# Binder design against a Cyclobacteriaceae PIN domain-containing protein

Target, a PIN domain-containing protein from Cyclobacteriaceae: MRYLLDTHVVLWIAFDDTQISQKARDILLTDDTEIYLSAISIWEICIKYRLGKLDLKNHTPETLVDGFKRNFECRFLDLEFDDAVSFFNLNADHHKDPFDRMLVWQALQHRLCIISNDEKIHAYKDTGLKLIW

Starting binder: MKLEDERFKEIVELYEKYKKKKTQQAKLKLIYKTLKKIKKKYKLSKEEAIKLQNDFFEEMEKEYPYLRYDLGYNQFRLMIYYVLEKIYKEDQ

Predicted structure:
């Protein structure tokens, strides 16, 4: 199965692995799983970092990404033009976070299971979104 | 100081070899082989093995605070606990 990391999980892999559930940890390290890191998560991290709302410790977003490339076997998911266009079809009345909404839409369009403990993301369950934590 | 703790020395040696591996599979295989050897050599229960690793990482981060933010070190720690769970699940 193919999995998509939510942004908090990206940060927890980098800085605080005690927050990661045993189930998510098993998925991250099991052979033949495909783990995706979205450009949307990196974009969110960049914005919050520049605003002073996210402490990356001794990292910039660039060195964080370089660290992932060297140390974590994952694939990088771009924001496709067609996904950006079709995003308007997502019913997200309950959800205000534009980054998480786009992650959900990417997961639906690319048939990815989101690894997340966020209740607002889990509320998309009825859309057919696959979720795990 | 925990230099006379032979088990810490073995984990340091593991980490040094781990850094030289290039794939996740090679890293996990190395960790599995080494932790299973340590379990057998020191007859560690699951709780004792977890405590050993907790103590090791605590001591390393105390001595080298910058390691808390090193992605390679943090990935090593993630893999250690994953492999421990796998090893002790095999005991059932």

Every structure and binding outcome described here was computed rather than measured.

## Helix 4 and helix 2 contacts

Y69L was predicted to be detrimental to binding. In the starting binder, Y69 of helix 4 lay against the target's loop residues K57 and N58 and made a backbone hydrogen bond to H59. With leucine, the complex could not be modelled reliably. A branched, wholly nonpolar side chain may suit this polar loop poorly. The starting design remained the incumbent, the best so far.

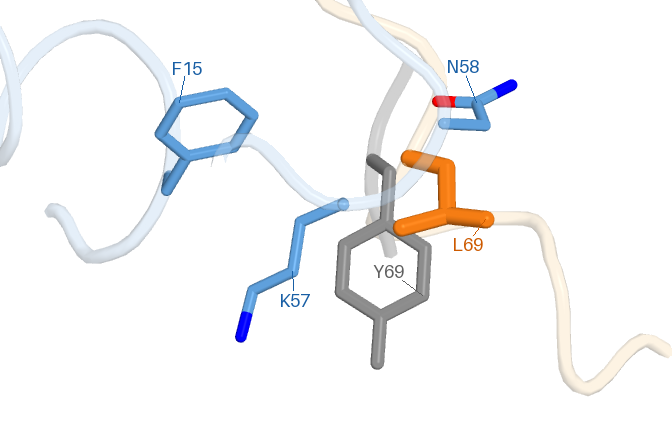
Y69L beside target F15, K57 and N58, with the old side chain in gray, the new one in orange and target residues in blue. Dashes in these pictures mark polar contacts in a single prediction; the text follows the consensus of the predictions, so the two can differ.

In the Q25F variant, predicted recognition of the target was poorer. The binder's Q25, in helix 2, had touched and hydrogen-bonded to target D31, and the variant had no dependable placement. Putting a bulky hydrophobic ring beside a carboxylate was a plausible cause.

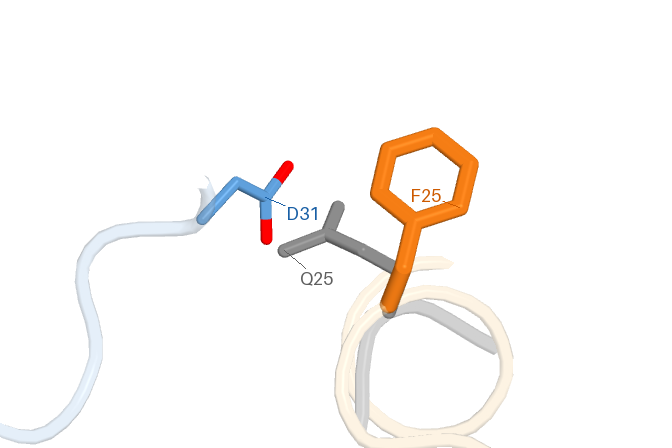
Q25F beside target D31.

## Helix 5 and the surrounding positions

L28A/R77F disfavored binding in the model. Binder L28 had rested against target L29, while R77 in helix 5 had formed a salt bridge with target D17. The pair shortened a hydrophobic side chain and removed a charge, leaving the binding mode uncertain. Either substitution could have been responsible.

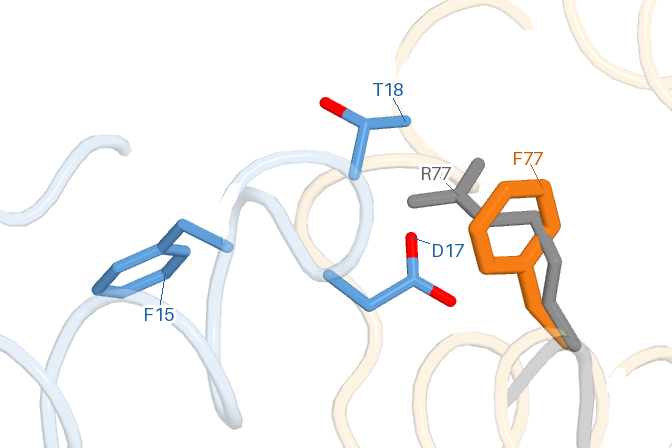
R77F near target F15, D17 and T18, with the variant laid onto the earlier design's pose.

For predicted binding, R77Q/E85S was detrimental. Glutamine could not replace R77's charge pairing with target D17, and serine had less reach than E85, which had met target Q22. No trustworthy complex emerged. Both weakened double variants had lost the charge at binder position 77, a suggestive pattern, although neither isolated it.

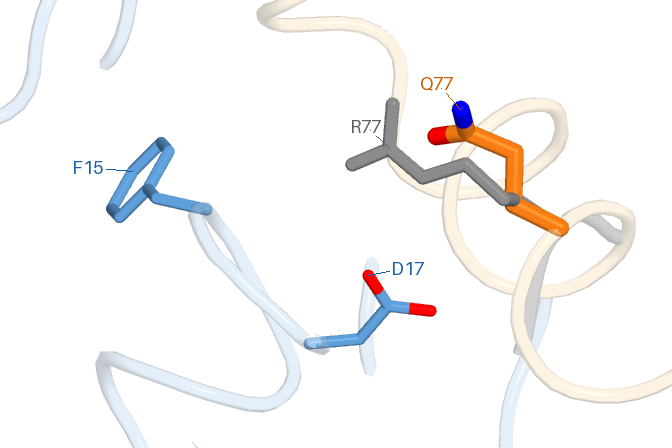
R77Q near target F15 and D17.

In the N54D variant, modelled recognition was intact. Neither side chain at this helix 3 position kept in contact with the target. Elsewhere, binder R77 settled against target D17 and binder L28 lost touch with target L29. The incumbent stayed.

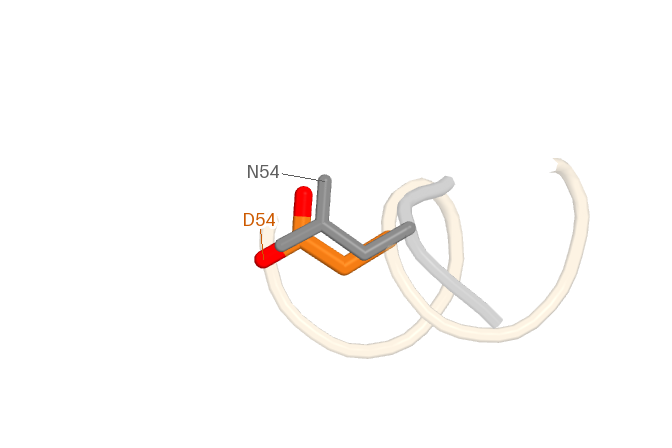
N54D, with no target residue close enough to be drawn.

E85Q had a neutral influence on predicted binding and was not kept. The glutamine only grazed target Q22, and contacts from binder L28 to target L29 and binder L78 to target D17 dropped out. Neither the charge at 85 nor a close fit to Q22 seemed essential.

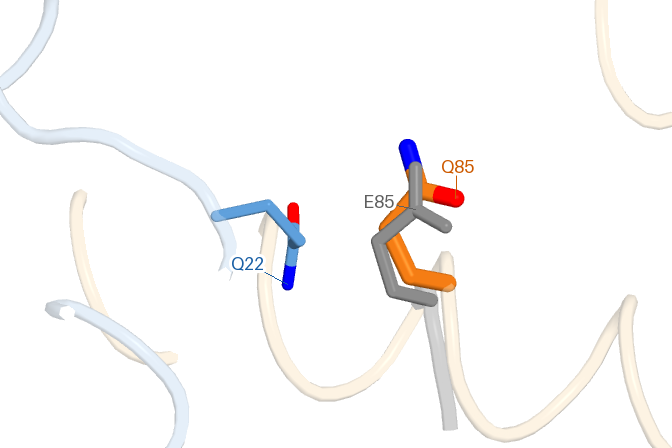
E85Q beside target Q22.

K27F was computed to be detrimental. The binder's K27, in helix 2, had only brushed target N71, yet phenylalanine left the complex without a reliable arrangement. So slight an original contact did not explain the result.

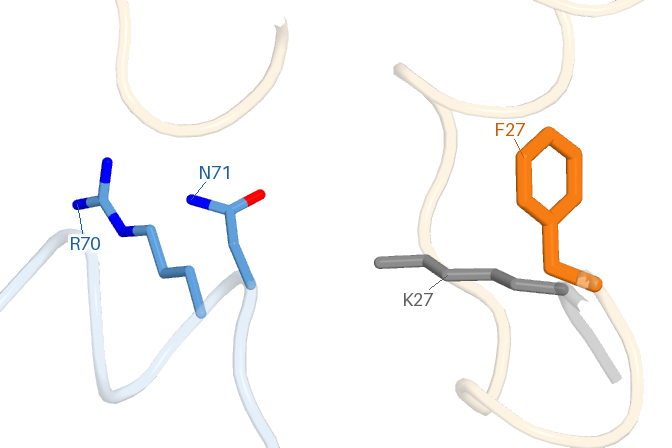
K27F near target R70 and N71.

In the Q75N/R77K variant, predicted recognition was intact, and the incumbent stood. Binder N75 kept glutamine's contact with target F72 and added a hydrogen bond to the backbone of target N71. K77 stayed positive but scarcely reached target D17, and binder L28 again left target L29. The full salt bridge was thus dispensable here, though the new hydrogen bond may have compensated.

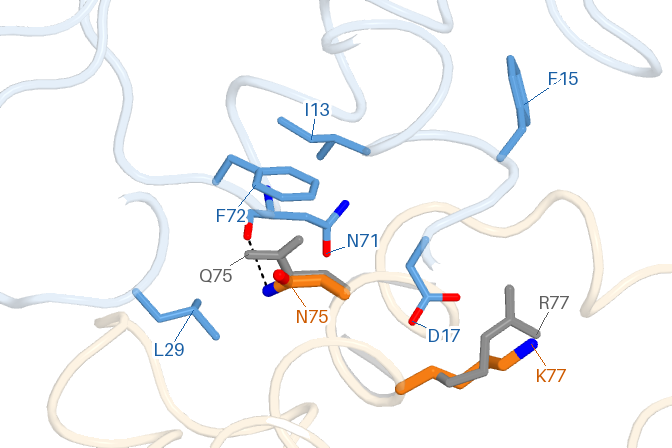
Q75N/R77K among target I13, F15, D17, L29, N71 and F72.

## The target's D31 and K57–H59 loops

Q25A had a neutral influence on computed binding and was not adopted. Alanine gave up the hydrogen bond and all steady contact with target D31, and binder L28's contact also lapsed. That hydrogen bond apparently mattered little, so Q25F had more likely suffered from the added ring than from the missing amide.

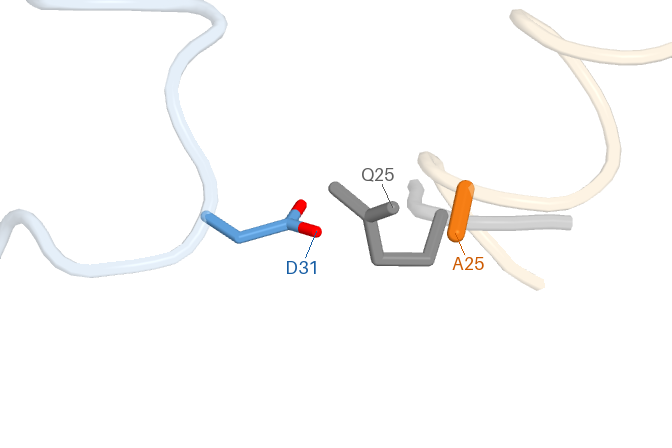
Q25A near target D31.

Y69S was predicted to be strongly beneficial and became the incumbent. Serine preserved the contact with target K57 and the backbone hydrogen bond to H59, and hydrogen-bonded to N58 where tyrosine had merely leaned on it. Binder N74 and R77 gained close contacts with target A14 and D17, respectively, while binder L28 lost its own. Together with Y69L, this suggested that a small polar residue fits the loop and lets neighboring helix 5 sit closer.

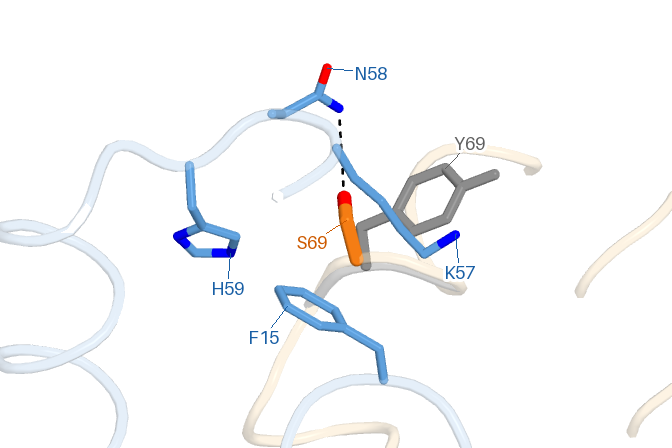
Y69S beside target F15, K57, N58 and H59.

## Helices 1, 2 and 5

In the K9N variant, predicted recognition was intact. This helix 1 position had no lasting target contact with either residue, and only binder Q75's packing against target N71 was lost. The Y69S design remained the incumbent.

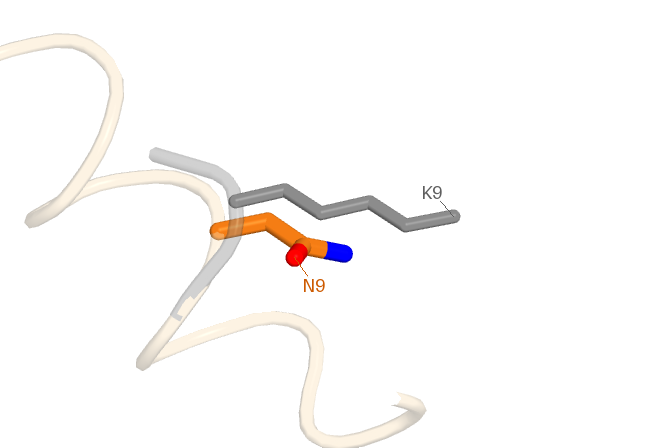
K9N, with no target residue near enough to be shown.

Q25R/Q75V strongly favored binding in the model, and both substitutions were carried forward. Binder R25 turned a simple contact with target D31 into a salt bridge. V75 still rested on target N71, but gave up glutamine's hydrogen bond to that residue's backbone and its contact with F72. Binder Y81 gained contact with the target's R25, and binder Q24 switched from using its own backbone to hydrogen-bonding with the backbone of target E73. This variant alone could not divide the credit between the new charge pair and the compact valine.

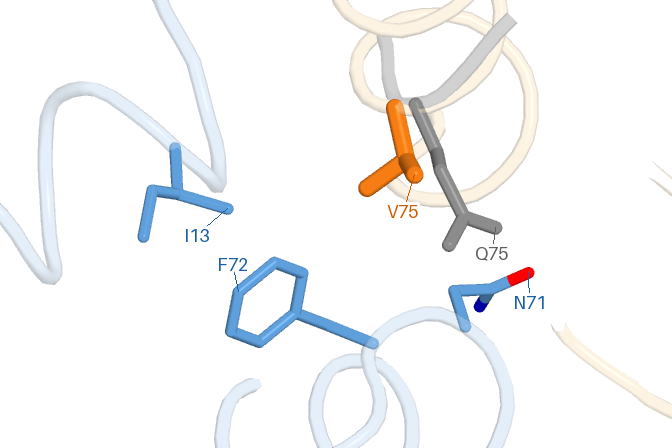
Q75V near target I13, N71 and F72.

As far as predicted binding went, D91E was neutral and was not retained. Both acidic residues, near the binder's C-terminus, lacked any persistent target contact, so the extra methylene probably had little to act on.

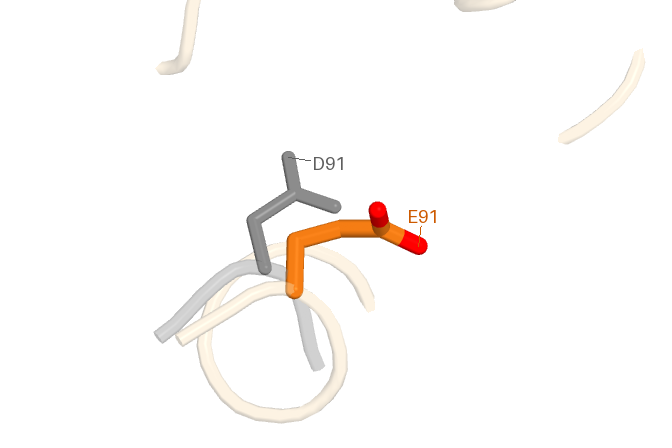
D91E, with no target residue within drawing range.

## The hydrophobic patch around target A14 and F15

In the L71I variant, predicted recognition was better, and it became the incumbent. Binder L71 had nestled among target A14, F15, H59, L64, G67 and F68, and isoleucine kept all but F68. Nearby, binder N74 traded a hydrogen bond to the backbone of target A14 for bonds to the backbones of W12 and I13. Isoleucine branches closer to the main chain, which may have preserved hydrophobic burial while positioning N74 better.

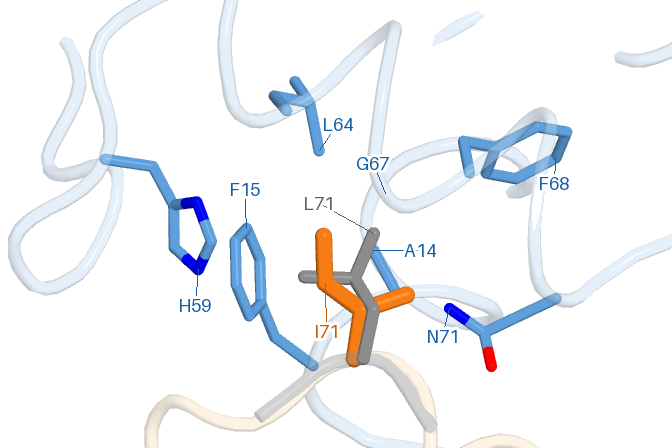
L71I among target A14, F15, H59, L64, G67, F68 and N71.

## Helix 2 opposite target D31 and E73

The reversion R25Q had a neutral influence on predicted binding, and the incumbent kept its arginine. The salt bridge to target D31 became a hydrogen bond at no clear cost. This pointed to V75 as the likelier source of the earlier joint gain, although the reversion was made with I71 already present.

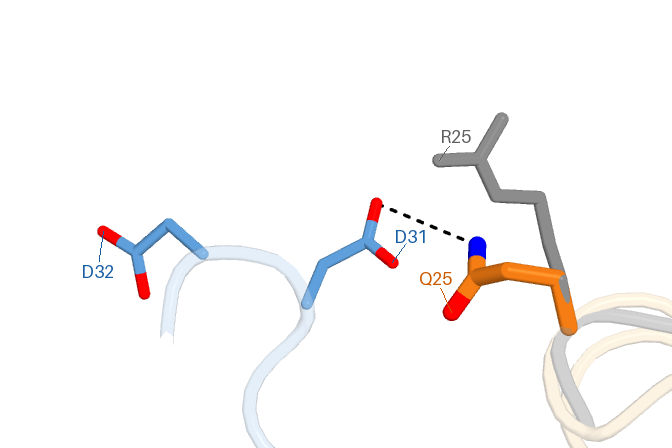
R25Q beside target D31 and D32.

Q24N was detrimental to modelled binding and was not kept. Binder Q24 had lain against target E73 and hydrogen-bonded to its backbone. Asparagine kept the contact, but its hydrogen bond to E73 came from the binder's main chain instead. One methylene shorter, its amide probably could not reach as glutamine's had.

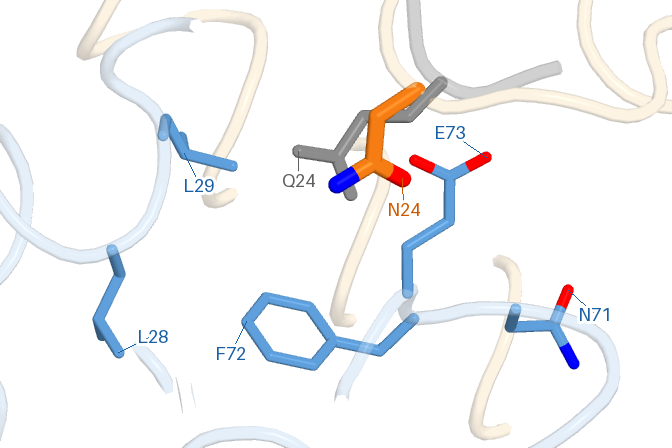
Q24N among target L28, L29, N71, F72 and E73.

## What the target favors

The best design overall carried Q25R/Y69S/L71I/Q75V. It was predicted to bind far better than the start, with a confidently modelled interface.

Final binder: MKLEDERFKEIVELYEKYKKKKTQRAKLKLIYKTLKKIKKKYKLSKEEAIKLQNDFFEEMEKEYPYLRSDIGYNVFRLMIYYVLEKIYKEDQ

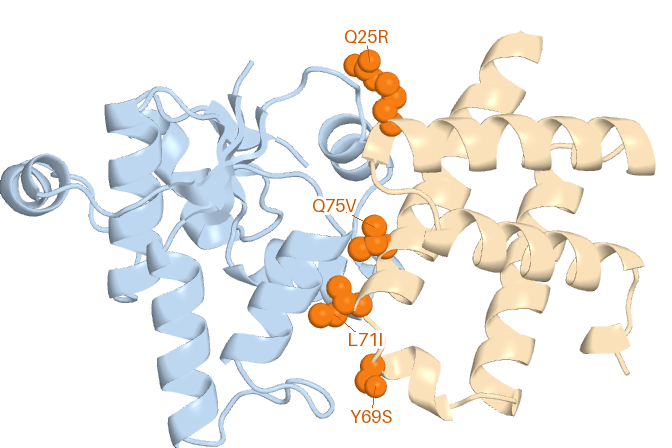
The whole final complex, with the target in pale blue, the binder in pale orange and side chains that differ from the start as orange spheres.

The predictions favored an interface built on binder helix 5, with isoleucine at 71 in the patch formed by target A14, F15, H59, L64 and G67. They also favored a small polar serine at 69 against the K57–H59 loop, and probably a compact valine at 75 against target N71. In helix 2, position 24 preferred glutamine's reach toward the backbone of target E73. Position 25, opposite target D31, accepted arginine, glutamine or alanine, and 85 tolerated a neutral amide.

A positive residue at binder 77, facing target D17, looked worth keeping, though it was never changed alone. Several other contacts were never tested by substitution. Binder N74 hydrogen-bonded to the backbones of target W12, I13 and D17. Binder L78, M79 and Y82 covered target L29, with L78, Y81 and Y82 also lying against the target's R25.

The predictions argued against leucine at binder position 69, phenylalanine at 25 or 27, asparagine at 24, and the pairs L28A/R77F and R77Q/E85S. The substitutions tried away from the interface, at 9, 54 and 91, offered no computed gain.